Substitutions in a minibinder designed against Paludibacter RimM

The target is ribosome maturation factor RimM from Paludibacter.

Target sequence, possibly a single domain of the protein: MILQSDLYPIGHVQKTHGIKGELSIFLTSDFDSLDFEYLVFEMDGILVPFFIQEWRFKTAETALIKFERVEDEIAGKDFVGKTIYVPKESMPASDDDVIDIQFYTGYRIEDAVLGEIGEIKGVDDTTENVLFQVMHKGNIILIPAVDEWIVEIDDTSKVMKVQMPEGLLNINEEE

Starting binder sequence: GITLKEILEIAKAGQFEEAFRFVEEYAKENGMSLDIIYYALESYLDEDQLKAFRKEREKYFKKKAQ

Predicted complex (target, then binder):
Amino acid sequence: MILQSDLYPIGHVQKTHGIKGELSIFLTSDFDSLDFEYLVFEMDGILVPFFIQEWRFKTAETALIKFERVEDEIAGKDFVGKTIYVPKESMPASDDDVIDIQFYTGYRIEDAVLGEIGEIKGVDDTTENVLFQVMHKGNIILIPAVDEWIVEIDDTSKVMKVQMPEGLLNINEEE
Amino acid sequence: GITLKEILEIAKAGQFEEAFRFVEEYAKENGMSLDIIYYALESYLDEDQLKAFRKEREKYFKKKAQ
Repeated sequence: MILQSDLYPIGHVQKTHGIKGELSIFLTSDFDSLDFEYLVFEMDGILVPFFIQEWRFKTAETALIKFERVEDEIAGKDFVGKTIYVPKESMPASDDDVIDIQFYTGYRIEDAVLGEIGEIKGVDDTTENVLFQVMHKGNIILIPAVDEWIVEIDDTSKVMKVQMPEGLLNINEEE
Repeated sequence: GITLKEILEIAKAGQFEEAFRFVEEYAKENGMSLDIIYYALESYLDEDQLKAFRKEREKYFKKKAQ
């Protein structure tokens, strides 16, 4: 059974393309490829995997995709306007060339020394230094998203285990 | 009307001909393709259920086409 909590949204279907079941899709993230086994759609309260037969990019943000068993324009119309999901476990590993760092919003940070720090409420990636916005002791603090500090990420429990430099939180807790 | 989840439960119970009739009604009422509905239901059937579902569906379509 596919669970909504195991899915990450990647875009939506814009329209049908041609008469043989191809769909024009919009992507909300930059992908180098759409080499996924399947993508997931919600249909009347159930989450349904559709296996990718072929795909090609049209632009940096749009692609044409053909799913198995979607063979004509009428079948393709059932998809128009739907959000496209991918299993979180199918996202590329953490070298970050495909996954939006915003993906970690909602994860809890646990430090090897300090224990539970708090939940990531957002990610500030507007500068060269990406920062997690973390709810800690009732306040938002900024924790640099430094790969070298990340010990383990458990996508099932949504926990990010880190080992931060001692004193980092003292800077954020000035007052 | 009947939902896809309810049709799925009928199919899982092995009541395939009844499920196929409800699929056709659902498709007509909701403007959805039969093939997409069948695909959706199949994704939740175990290997034995799927085998039986597909075999009985072929018989159902043959009977209906004649």

All structures and effects on binding described here come from computed models of the complex, and none is measured.

The first step puts arginine in place of Gln49, which is predicted to leave binding about the same as in the starting sequence. Neither side chain makes a lasting contact with the target from this position in the binder's fourth helix, so the added positive charge appears to have no partner. The starting sequence remains the parent.

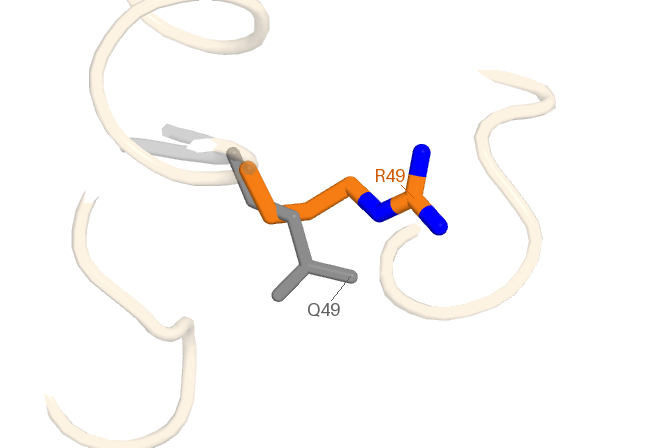
Arginine in place of Gln49, with old side chains gray, new ones orange and target residues blue in the close-ups, although no target residue is near enough to appear here. Dashes in these pictures mark polar contacts in a single prediction; a bond that most other predictions lack is treated as absent in the text.

The variant with leucine in place of Ala40 is predicted to be a far weaker binder than the parent sequence. Ala40, in the third helix, rests against Val48 on a strand of the target. With leucine the complex cannot be modelled reliably, so its contacts are unknown. Leucine suits a nonpolar surface chemically, but it may reach too far for the space available. Alanine is retained.

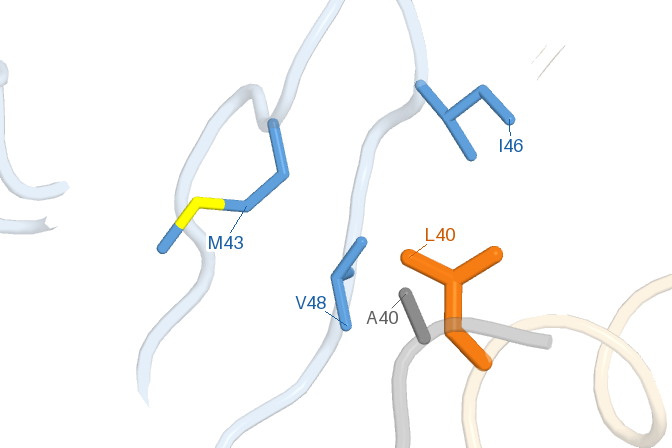
Leucine in place of Ala40, with target Met43, Ile46 and Val48.

Applied to the parent sequence, aspartate in place of Thr3 is neutral for predicted binding. Thr3 lies in the loop before the first helix and only grazes target Asp44. Aspartate brings a second negative charge near that residue, but any repulsion seems to matter little at the edge of the interface. The substitution is not kept.

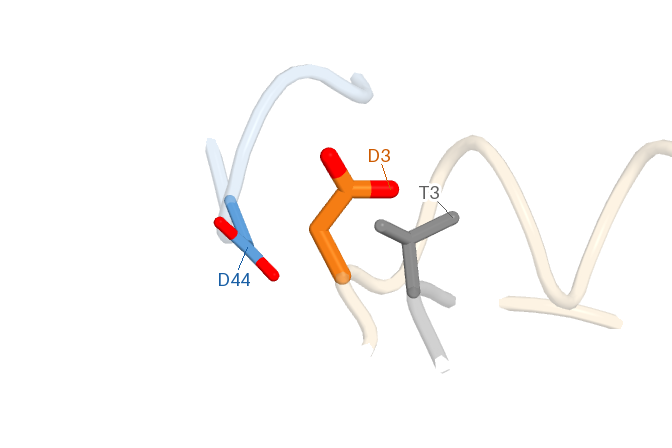
Aspartate in place of Thr3, with target Asp44.

Phenylalanine in place of Tyr39 lowers predicted affinity. From the third helix, Tyr39 lies against target Val48, Phe50 and Arg69 and forms a hydrogen bond to the backbone of target Pro49. Phenylalanine lacks the hydroxyl, and the variant yields no dependable model of the complex. One inference is that a bulky aromatic ring sits well here only when that bond anchors it. The parent is unchanged.

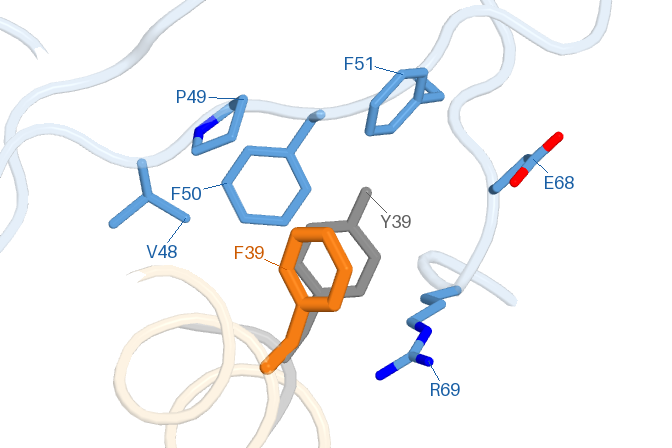
Phenylalanine in place of Tyr39, with target residues including Val48, Pro49, Phe50 and Arg69.

The binder is next modified with arginine in place of Leu4, and its predicted affinity falls sharply. Leu4, in the first helix, touches target Met43, Asp44 and Ile46, and has a backbone hydrogen bond with Asp44. The arginine variant cannot be placed on the target with any certainty. Although arginine could in principle pair with Asp44, a long charged side chain is probably ill suited to the neighboring methionine and isoleucine. Leucine stays.

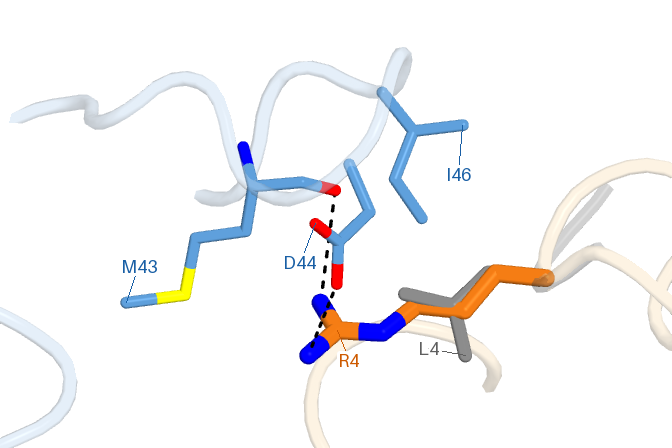
Arginine in place of Leu4, with target Met43, Asp44 and Ile46.

Judged against the parent sequence, valine in place of Ala40 confers a large improvement in predicted binding. Where alanine reaches only target Val48, valine also meets Met43 and Ile46. Nearby, binder Ile36 exchanges its contact with target Met43 for one with Asp78, and binder Asp35 comes close to the similarly charged Asp72 of the target. Valine branches close to the backbone, so it plausibly fills a shallow hydrophobic hollow that alanine leaves partly empty and leucine overfills. This variant becomes the parent sequence.

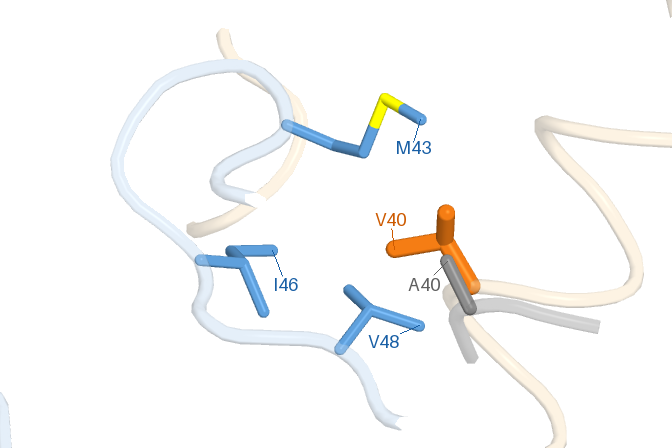
Valine in place of Ala40, with target Met43, Ile46 and Val48.

The variant with methionine in place of Lys5 behaves in the predictions much like the new parent. Lys5, in the first helix, lies against target Gly45 and Ile46. Methionine keeps only the Ile46 contact, and binder Ile36 loses touch with target Phe50. The hydrocarbon portion of lysine may already serve about as well as methionine beside Ile46. This variant is not carried forward.

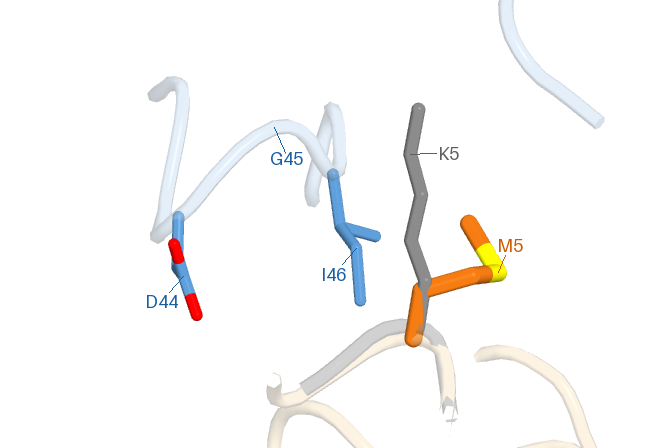
Methionine in place of Lys5, with target Asp44, Gly45 and Ile46.

Applied together to the parent sequence, methionine in place of Lys5 and isoleucine in place of Tyr39 favor predicted binding. Met5 now reaches target Met1 as well as Ile46. Ile39 stays against target Phe50 and Arg69 but gives up the tyrosine's contact with Val48 and its hydrogen bond to Pro49. Target Met43 regains its contact with binder Ile36 and loses that with Leu4.

Because Met5 alone makes little difference, the gain probably comes from Ile39 or from the pairing, although Ile39 is not tested by itself. The Pro49 hydrogen bond is evidently dispensable in this setting. A compact aliphatic side chain may fit without the anchor that a ring seems to need, with the caveat that phenylalanine was assessed before Val40 was introduced. Both substitutions enter the parent sequence.

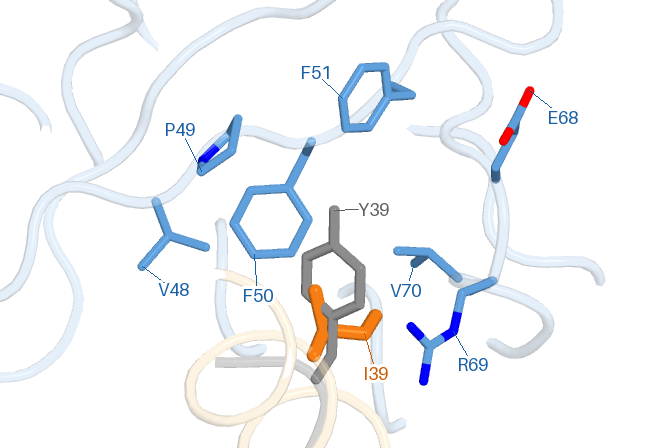
Isoleucine in place of Tyr39, with target residues including Val48, Pro49, Phe50 and Arg69.

Alanine in place of Glu58 leaves predicted affinity essentially unchanged. Neither residue engages the target consistently from this part of the fourth helix, so removing the charge appears to cost nothing and gain nothing. The parent keeps glutamate.

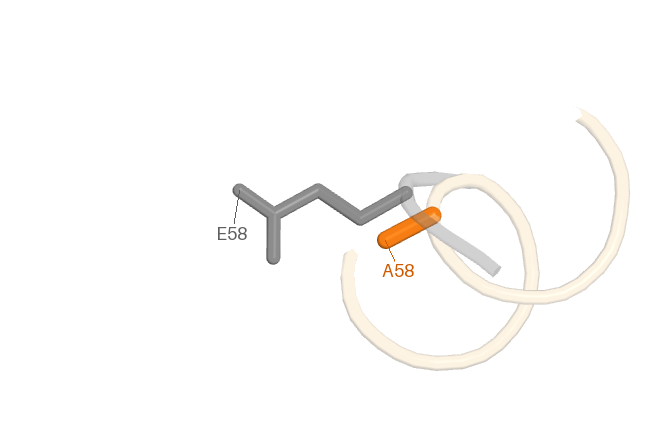
Alanine in place of Glu58, with no target residue near enough to be shown.

With serine in place of Glu6 and aspartate in place of Gly14, the binder's predicted affinity holds steady. Position 6 is in the first helix and position 14 in the loop that follows it. Neither has a persistent target contact before or after the change, which is consistent with the lack of effect. Neither substitution is adopted.

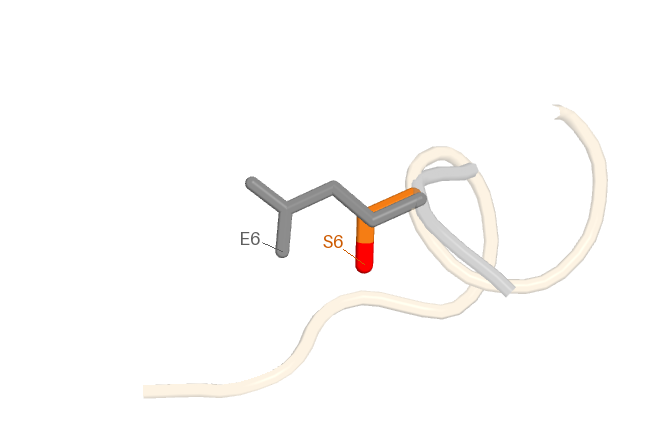
Serine in place of Glu6, with no target residue within drawing range.

Compared with the parent sequence, arginine in place of Ala52 confers no appreciable change in predicted binding. Even this much longer side chain finds no regular partner on the target from its position in the fourth helix. The parent stands.

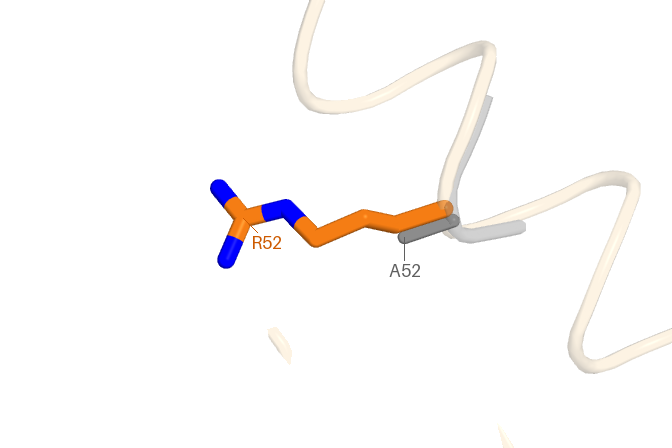
Arginine in place of Ala52, with no target residue close enough to appear.

The variant with glutamate in place of both Tyr44 and Arg57 is predicted to be a weaker binder. Tyr44, in the third helix, lies against target Met1, Ile46 and Leu47 and forms hydrogen bonds to the backbone of target Ile2 and Leu47. Glu44 retains only the Ile46 contact, and binder Met5 parts from target Met1. In the fourth helix, Glu57 removes the positive charge that Arg57 holds near target Arg69, but makes no lasting contact of its own. The lost tyrosine interactions are the likelier cause, though this step cannot separate the two substitutions. Both are discarded.

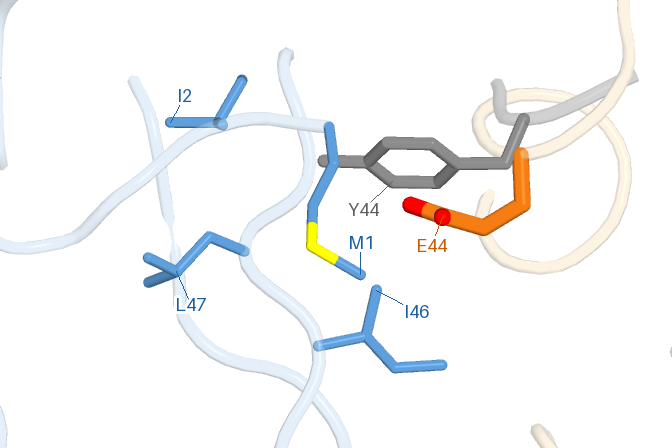
Glutamate in place of Tyr44, with target Met1, Ile2, Ile46 and Leu47.

Introduced together, arginine in place of Tyr26 and asparagine in place of Glu42 strongly disfavor predicted binding. Tyr26, in the second helix, both rests against target Asp44 and hydrogen bonds to it, whereas Arg26 forms a salt bridge with that residue. Glu42, in the third helix, has a salt bridge with target Arg69, which Asn42 merely brushes. Binder Arg54 also ceases to lie near Arg69. The new ion pair apparently cannot make up for losing the tyrosine's contacts, the glutamate's salt bridge or both, and the share of each is unresolved. The parent keeps Tyr26 and Glu42.

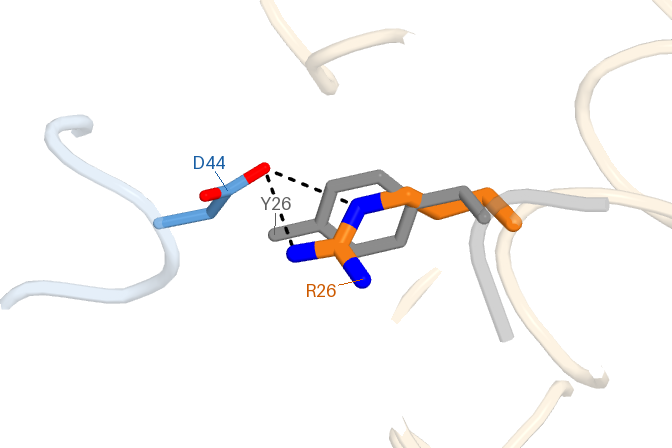
Arginine in place of Tyr26, with target Asp44.

Isoleucine in place of Tyr44, with no other substitution, lowers predicted affinity. Like glutamate, isoleucine touches only target Ile46, losing the Met1 and Leu47 contacts and the hydrogen bonds to the target backbone. Binder Met5 again separates from target Met1, and the side-chain hydrogen bond from binder Ser33 to target Asp78 disappears. Since a charged and a nonpolar replacement shed the same contacts at position 44, the site probably needs the reach and hydroxyl of tyrosine, and hydrophobicity alone is not enough. Tyrosine is retained.

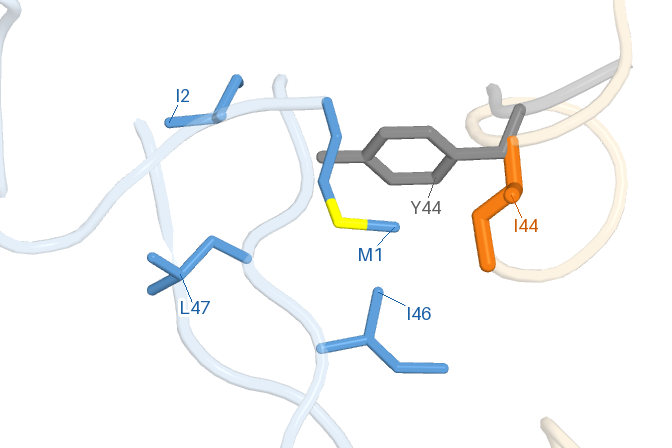
Isoleucine in place of Tyr44, with target Met1, Ile2, Ile46 and Leu47.

When the binder carries threonine in place of Asp35, its predicted affinity stays about level. Asp35, in the third helix, sits near the negative charge of target Asp72. Threonine removes that pairing and touches target Ala75. Both changes look favorable, so the contacts do not explain the absence of a gain. The substitution is not taken up.

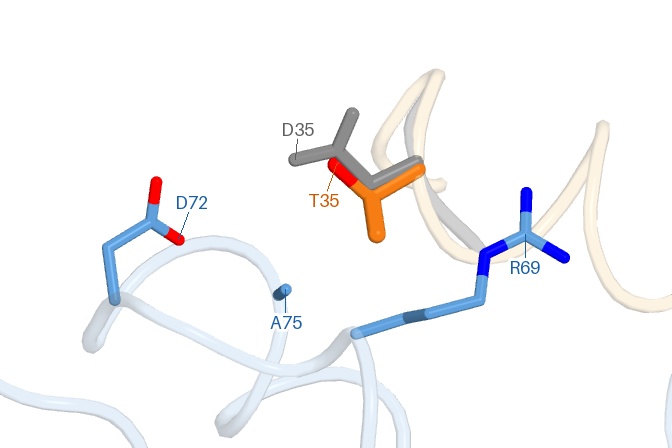
Threonine in place of Asp35, with target Arg69, Asp72 and Ala75.

Relative to the parent sequence, arginine in place of Lys63 confers no evident change in predicted binding. The exchange preserves a positive charge late in the fourth helix, where neither side chain holds a contact with the target. The parent is again unchanged.

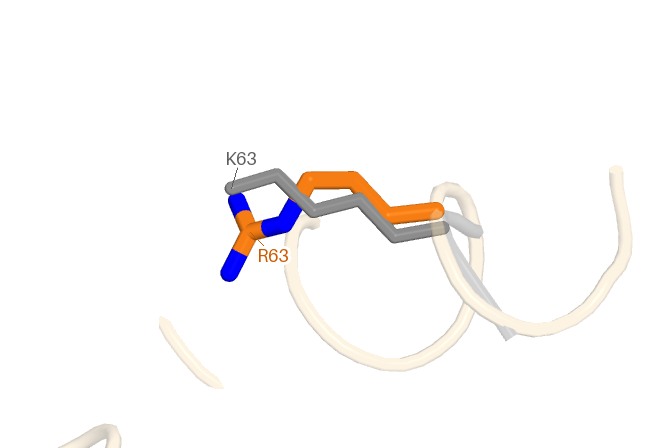
Arginine in place of Lys63, with no target residue near enough to be drawn.

The best design overall carries methionine in place of Lys5, isoleucine in place of Tyr39 and valine in place of Ala40. It is predicted to bind far better than the starting design, and its interface is modelled with confidence.

Final binder sequence: GITLMEILEIAKAGQFEEAFRFVEEYAKENGMSLDIIYIVLESYLDEDQLKAFRKEREKYFKKKAQ

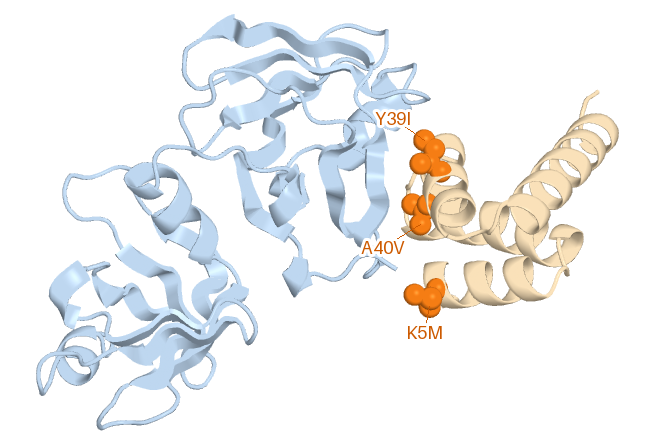
The whole final complex, with the target pale blue, the binder pale orange and the substituted side chains Met5, Ile39 and Val40 as orange spheres.

The predictions favor a binder that covers the target's nonpolar surface at Met43, Ile46, Val48 and Phe50 with closely fitting aliphatic side chains. The binder's third helix supplies most of them: valine at position 40, isoleucine at 39 (favored in combination with Met5), and Ile36, which is never varied and extends to target Ala75 and Phe79. Tyrosine is preferred at binder position 44, where it spans target Met1, Ile46 and Leu47 and bonds to the backbone, and leucine is preferred to arginine at position 4. Around this core, the favored design has hydrogen bonds from binder Tyr26 to target Asp44 and from binder Ser33 to target Asp78, along with a salt bridge from binder Glu42 to target Arg69.

The models argue against leucine at binder position 40, arginine at 4, shorter side chains at 44, the joint replacement of Tyr26 and Glu42, and phenylalanine at 39, at least beside Ala40. They show little to gain from relieving the like-charge pairing at binder position 35, or from altering residues that do not reach the target.